The target, a TetR-family transcriptional regulator from Alphaproteobacteria: MTEIATRAGASIGSLYQYYPTKELIAAEVHAEYLEELDQALAGLGTESLTPAAMSDALFDTLTAFLARYPAFPTLAARRDIETSRKLASRARLEESLEQSLASTRPRLPPAVMPGLAVMVLQQIKMVVALEASGREEDRHAIDHIRTMVRRYLVPD

The starting design, a 63-residue minibinder: SEKLAKIFLALSQFIDFVKRQAKARGIKLTPEQIEIFIELFEEDFPDIPDKEEVRRIMRKALA

The predicted pose of the binder on its target:
Amino acid sequence: MTEIATRAGASIGSLYQYYPTKELIAAEVHAEYLEELDQALAGLGTESLTPAAMSDALFDTLTAFLARYPAFPTLAARRDIETSRKLASRARLEESLEQSLASTRPRLPPAVMPGLAVMVLQQIKMVVALEASGREEDRHAIDHIRTMVRRYLVPD
Amino acid sequence: SEKLAKIFLALSQFIDFVKRQAKARGIKLTPEQIEIFIELFEEDFPDIPDKEEVRRIMRKALA
Repeated sequence: MTEIATRAGASIGSLYQYYPTKELIAAEVHAEYLEELDQALAGLGTESLTPAAMSDALFDTLTAFLARYPAFPTLAARRDIETSRKLASRARLEESLEQSLASTRPRLPPAVMPGLAVMVLQQIKMVVALEASGREEDRHAIDHIRTMVRRYLVPD
Repeated sequence: SEKLAKIFLALSQFIDFVKRQAKARGIKLTPEQIEIFIELFEEDFPDIPDKEEVRRIMRKALA
């Protein structure tokens, strides 16, 4: 008797605990996709890229990620994902970007490095937001963002 | 169309995500929970041309 009730209760209770709301589901999907982006960005740090190649690889990686996960821009735009989850995800991406940017050869000037990962992350977030629309003007804006970052990392 | 192709790619990925989560936990989804997942997907893609076909696909795949 207790065995049957325990199995039934465990089955019912466990499902409620994992998927109580749409917002929690959206947060879990967002986190899974973001982990793949983080791993791809961190992987660039192992390649000994020039600053120009690093800039190109960051945006090529982002473009490939958005093509692979077309739901990601909409998920990223949701306002109902818990703030602590967003802050933790931002901190991880920022660390990966900092390590990858620090890995270029020749190294970026030390004067450029403070705040650089934060700035690049903000440009990534802007590209994600612009991609959600699918409008041609927004695709042009993405191209401008890429050009601006490249010129900053590789001044004439 | 490119937009329609993106919607069905996202649908396939979302179904795969839900199935992997249910399998990892040893849980069979209830019809009520399947409807919650459908509602979430439709919020992210409000302009689906054939909403009833997407709903049929999700109910069948997640049952």

The site combined two stretches of the target. The first ran from loop residues Y18 and Y19 into a helix bearing K22, I25, A26, E28, V29 and E32. The second extended from R68 through P70, A71 and T74 to R78, with E131 nearby. The binder laid helix 1 across both stretches and set helix 2 against target Y19, K22, I25, A26, T74 and R78.

All structures and effects described here were computed, and none was confirmed by experiment. Each design was made from, and compared with, the best one so far, called the template.

## Design 1: Q33R, I36T, F37N and E43D

With Q33R, I36T, F37N and E43D together in binder helix 2, predicted binding was improved. Q33 had lacked a lasting partner, whereas R33 hydrogen-bonded to the backbone of target Q17 and lay against target Y19. I36 had only grazed target K22, but T36 met both K22 and Y19. N37 traded phenylalanine's nonpolar contacts with target Y19 and I25 for a hydrogen bond to Y19. D43 kept the salt bridge to target K22 but lost the one to R78.

The bridges from binder K6 to target E131 and from binder E39 to target K22 also disappeared. A closer fit around Y19 may have outweighed these losses, though no single mutation could be credited. All four entered the template.

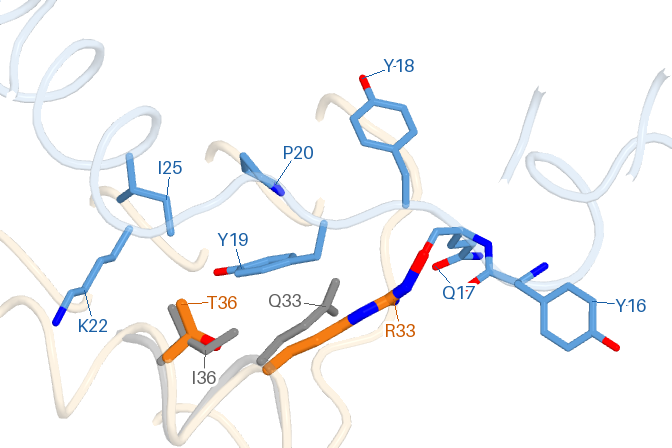
Q33R and I36T near target Q17, Y19 and K22, with old side chains in gray, new ones in orange and target residues in blue. Throughout, dashed lines are the polar contacts of just the one model drawn; the description keeps to bonds found in a majority of the models.

## Design 2: Q13N

Q13N, in helix 1, greatly reduced predicted binding. Binder Q13 had hydrogen-bonded to the backbone of target R68 and rested against target Y69. Asparagine offers the same amide on a shorter arm, but the variant could not be placed reliably on the target, so the fate of those contacts was unknown. The template kept Q13.

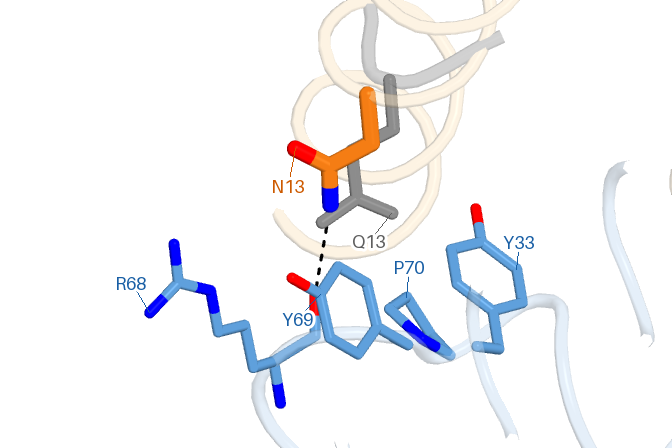
Q13N beside target R68, Y69 and P70.

## Design 3: R33F

The predicted effect of R33F, in helix 2, was negative. The new ring touched target Y19 and I25 but could not replace arginine's hydrogen bond to the backbone of target Q17. Binder L29, T36 and N37 also lost their interactions with Y19, although binder E39 regained its bridge to target K22. The ring probably unsettled the group around the tyrosine, and R33 was retained.

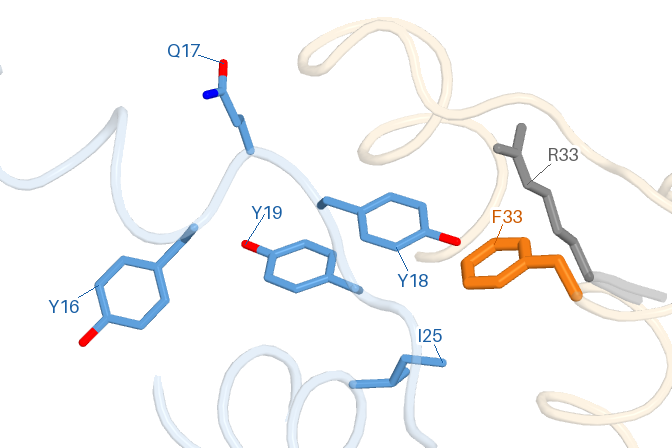
R33F near target Q17, Y19 and I25.

## Design 4: K6I

K6I, early in helix 1, was expected to give a much weaker binder. Binder K6 had lain against target P70, and no dependable complex emerged with isoleucine. Since this template already lacked the bridge to target E131, loss of that pair could not explain the result. A short, branched side chain may suit this spot less than a long, flexible one. K6 stayed.

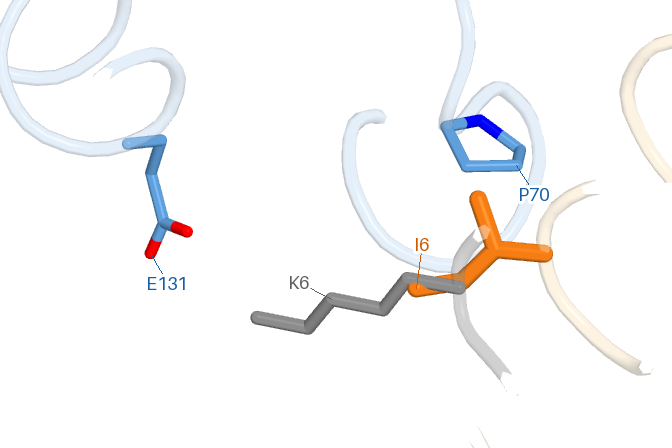
K6I with target P70 and E131.

## Design 5: L40I

Predicted binding fell sharply with L40I, in helix 2. Binder L40 had nestled among target K22, I25 and A26, while the variant's placement was uncertain. Isoleucine is just as large and nonpolar, but it branches nearer the backbone and favors helices less, so shape was a plausible cause. The template kept leucine.

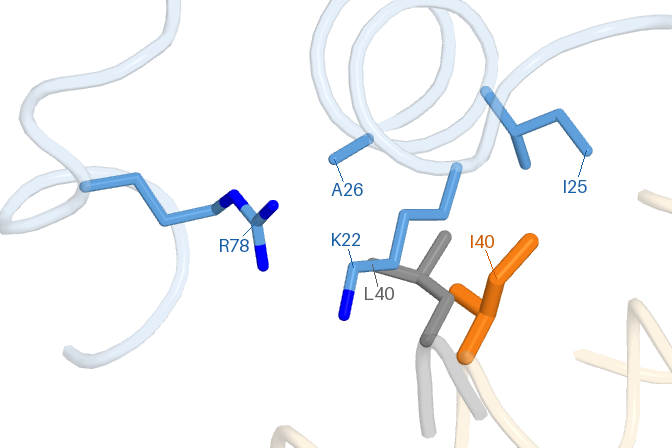
L40I among target K22, I25 and A26.

## Design 6: D44M

D44M, at the end of helix 2, greatly improved predicted binding. The aspartate had touched target T74 and formed a salt bridge with target R78. M44 instead reached target L75 and made a backbone hydrogen bond to T74, while neighboring binder D43 took over the pairing with R78. The gain probably came from covering a nonpolar patch with a flexible, hydrophobic side chain while the arginine still had a partner. This design became the template.

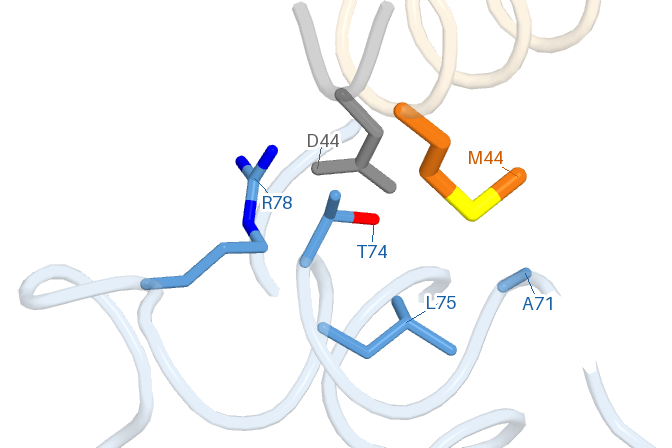
D44M near target T74, L75 and R78.

## Design 7: Q13N with M44 present

On the new template, Q13N left predicted binding essentially unchanged. N13 preserved both the hydrogen bond to the target R68 backbone and the contact with target Y69. Elsewhere, binder L9 met target R68, binder L40 slipped off target K22, and binder K6 approached the like-charged target R139.

The shorter amide could therefore reach its partner. Its different outcome in design 2 suggested that M44 had made the interface more tolerant. With nothing gained, Q13 remained.

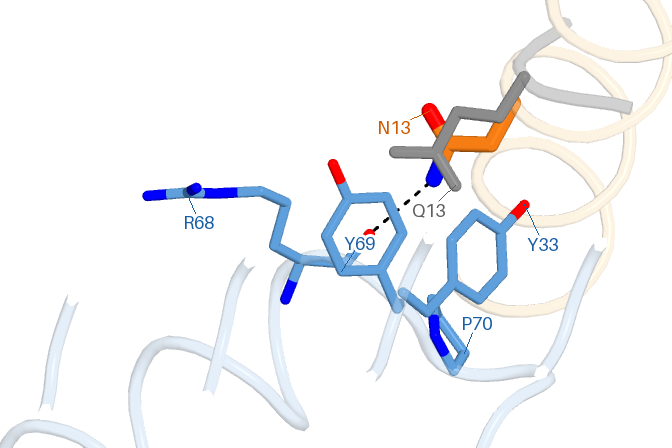
Q13N with target R68 and Y69.

## Design 8: L29Q

L29Q, in the loop between binder helices 1 and 2, reduced predicted binding. Leucine had leaned on target Y19, whereas glutamine found no persistent partner. Binder I27, R33 and T36 lost contact with Y19 too, and R33 moved against target P20. The nonpolar leucine seemed to help organize the whole cradle around the aromatic ring, and it was kept.

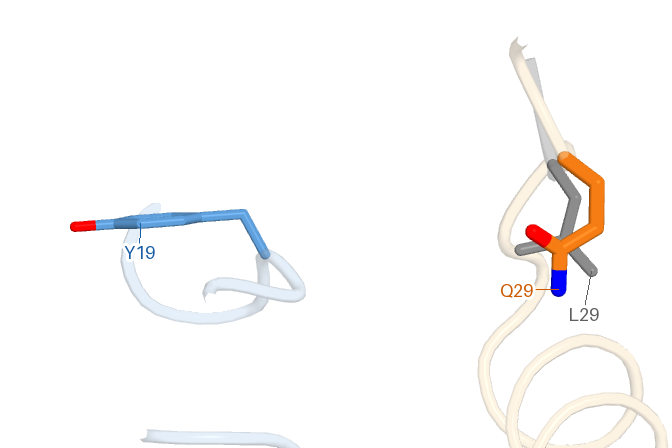
L29Q beside target Y19.

## Design 9: R20N, R25W, T36E and L40D

The combination of R20N and R25W in helix 1 with T36E and L40D in helix 2 had a strongly negative predicted effect. In the template, binder R20 and R25 had formed salt bridges with target E32 and E28, respectively. Binder T36 had touched target Y19 and K22, and binder L40 had covered target K22, I25 and A26.

The variant had no trustworthy bound arrangement. Removing the arginines' charges or putting acids at sites of close packing could each have been costly, but the effects could not be separated. None of these mutations was adopted.

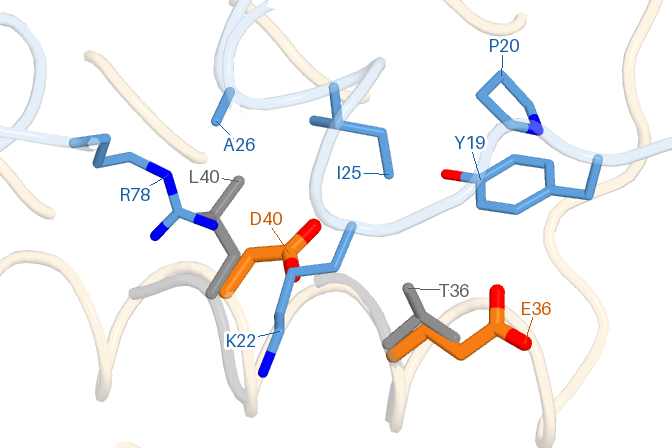
L40D and T36E near target Y19, K22, I25 and A26, with the variant laid onto the template's pose.

## Design 10: Q13P

With Q13P, the design was expected to be a far weaker binder, and its position on the target was unresolved. Proline has no side-chain amide to offer the backbone of target R68, and it tends to kink a helix. Either could explain why the substitution was so costly on a template that had accepted asparagine. Q13 was retained.

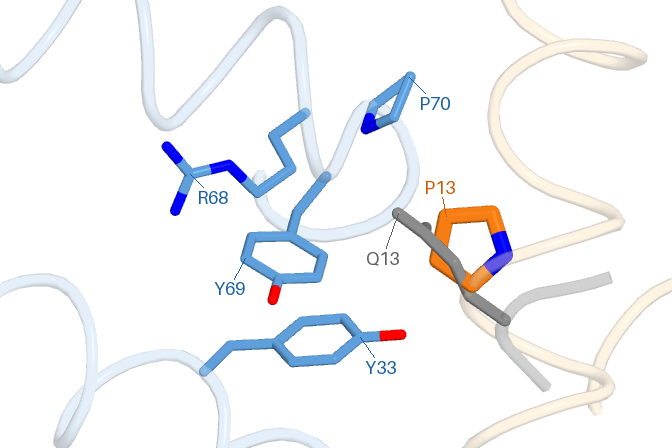
Q13P near target R68, Y69 and P70.

## Design 11: N37A

Predicted binding was reduced by N37A, in helix 2. Alanine gave up the hydrogen bond to target Y19 and only brushed target I25. Binder I27, L29 and T36 also parted from Y19, while binder R33 and T36 picked up target P20 and T21, respectively. The asparagine's bond apparently helped hold the tyrosine among its binder neighbors, and N37 stayed.

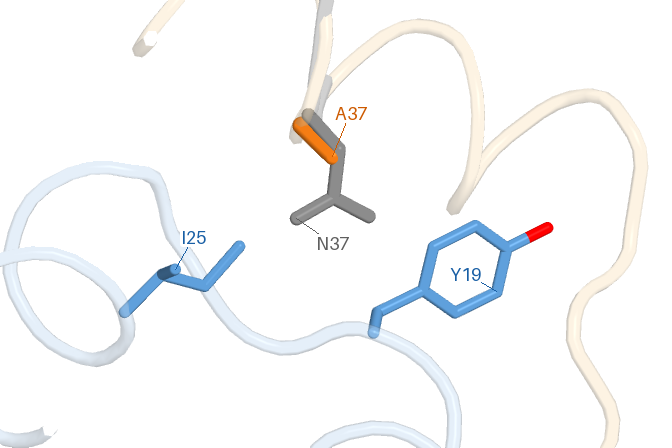
N37A with target Y19 and I25.

## Design 12: R33I

R33I had a negative predicted effect. In this template, binder R33 had hydrogen-bonded to the backbone of target L15 and lain along target Y19. Isoleucine kept the tyrosine contact but not the bond, and binder T36 lost touch with Y19. As with phenylalanine, nonpolar contact alone seemed a poor substitute for a long hydrogen-bond donor. The template kept R33.

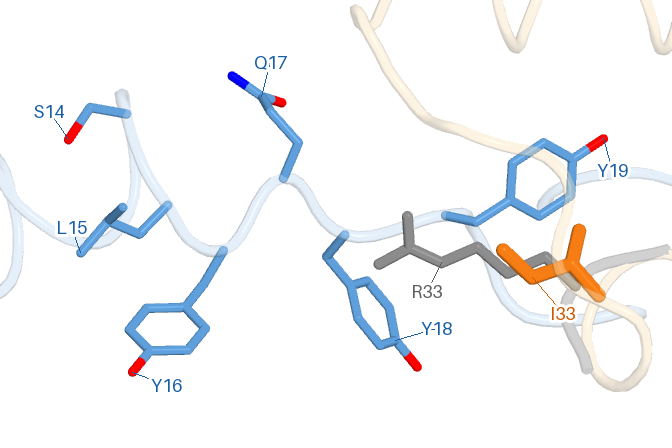
R33I near target L15 and Y19.

## Design 13: Q21K

Q21K, in helix 1, improved predicted binding. The glutamine had skimmed target E28 and E32, and the lysine only skimmed E32, forming no salt bridge. Farther away, binder M44 settled against target T74 and binder L40 lost contact with target K22. These contacts did not clearly explain the gain, although added positive charge near the target's glutamates may have helped. K21 was carried into the template.

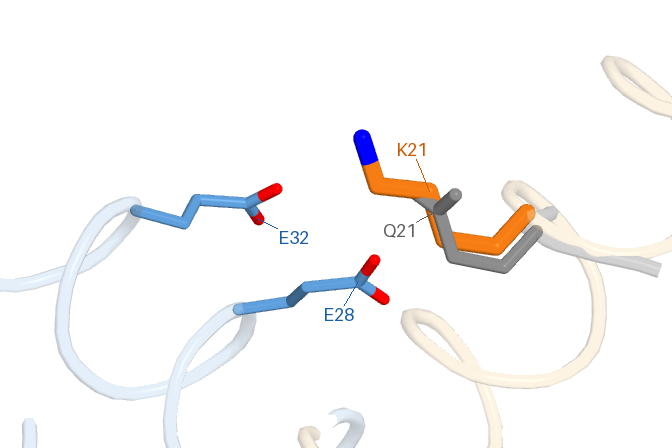
Q21K near target E28 and E32.

## Design 14: L9Q

Predicted binding was about the same with L9Q, in helix 1. Glutamine kept leucine's contact with target P70 and added hydrogen bonds to the backbone of target A67 and R68. The cost of taking these polar groups out of water may have offset the new bonds. L9 remained in the template.

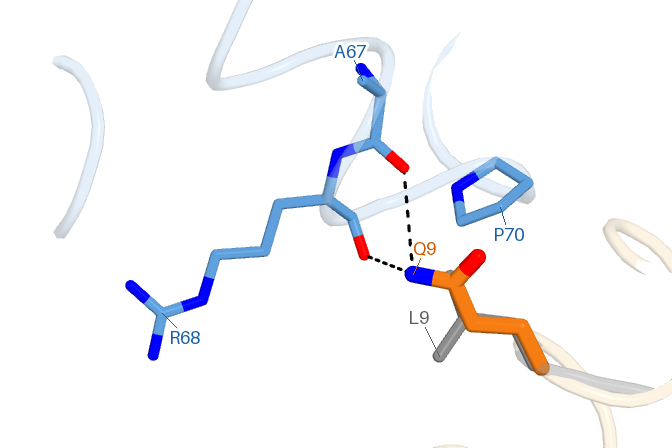
L9Q with target A67, R68 and P70.

## Design 15: K6R

The predicted effect of K6R was neutral. In this template, binder K6 had touched target P70, bridged to target E131 and sat near the like-charged target R139. Arginine kept only the P70 contact, while binder E39 paired with target K22. An attraction and a repulsion were thus lost together and may have cancelled. Unlike isoleucine on an earlier template, a long basic residue was tolerated, but K6 was kept.

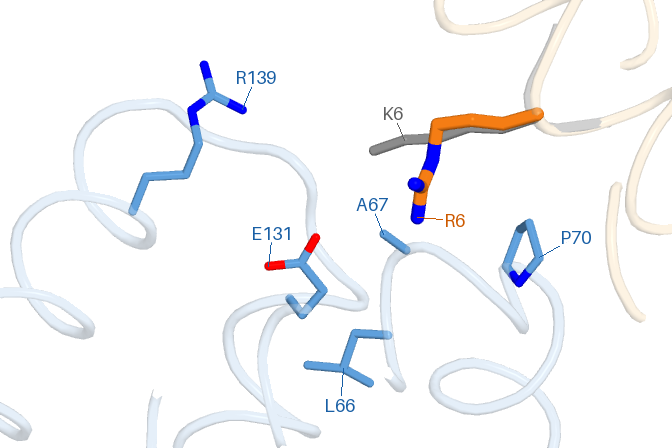
K6R near target P70, E131 and R139.

## Design 16: A63G

A63G, at the binder's C-terminus, left predicted binding effectively unchanged. Neither alanine nor glycine engaged the target consistently, so losing a methyl group here probably mattered little. A63 stayed.

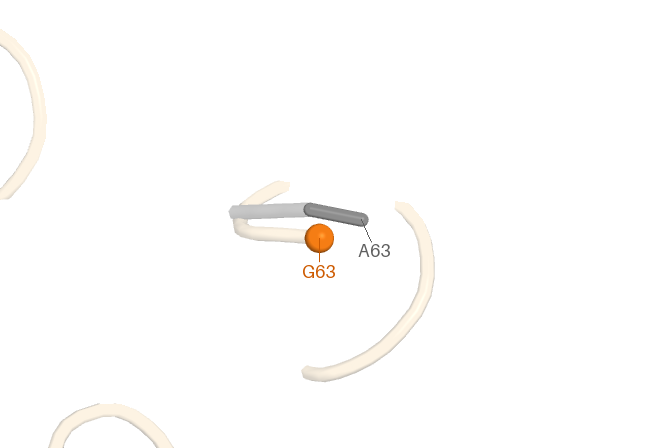
A63G, with no target residue close enough to be drawn.

## The resulting binder

Design 13 was the best overall: SEKLAKIFLALSQFIDFVKRKAKARGIKLTPERIETNIELFEDMFPDIPDKEEVRRIMRKALA

It carried Q21K, Q33R, I36T, F37N, E43D and D44M. Its interface was modelled with confidence, and it was expected to be a much stronger binder than the starting design.

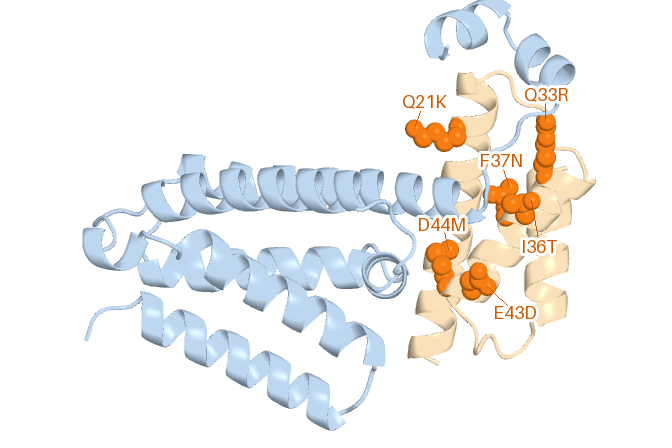
The whole final complex, with the target in pale blue, the binder in pale orange and side chains that differ from the start as orange spheres.

## What the target wants

The predictions favored a mixed cradle around target Y19, built from binder I27, L29, R33, T36 and N37. Within it, position 29 preferred a nonpolar side chain, 33 a long donor able to reach the target backbone, and 37 a hydrogen-bonding amide. Farther along helix 2, they favored leucine at 40 over target I25 and A26 and, most clearly, methionine in place of aspartate at 44, against target T74 and L75. Binder D43 paired with target K22.

In helix 1, they favored an amide at 13 for the target R68 backbone, with glutamine the safer choice, and a long basic residue at 6 beside target P70. Position 9 accepted leucine or glutamine. Binder R20, K21 and R25 supplied positive charge near target E28 and E32, though only K21 was tested alone. Binder F14 and F17, against target V29, and binder F45, against target A71, completed the interface but were never varied.

The substitutions to avoid, by these predictions, were isoleucine at binder position 6 or 40, proline at 13, glutamine at 29, phenylalanine or isoleucine at 33, and alanine at 37.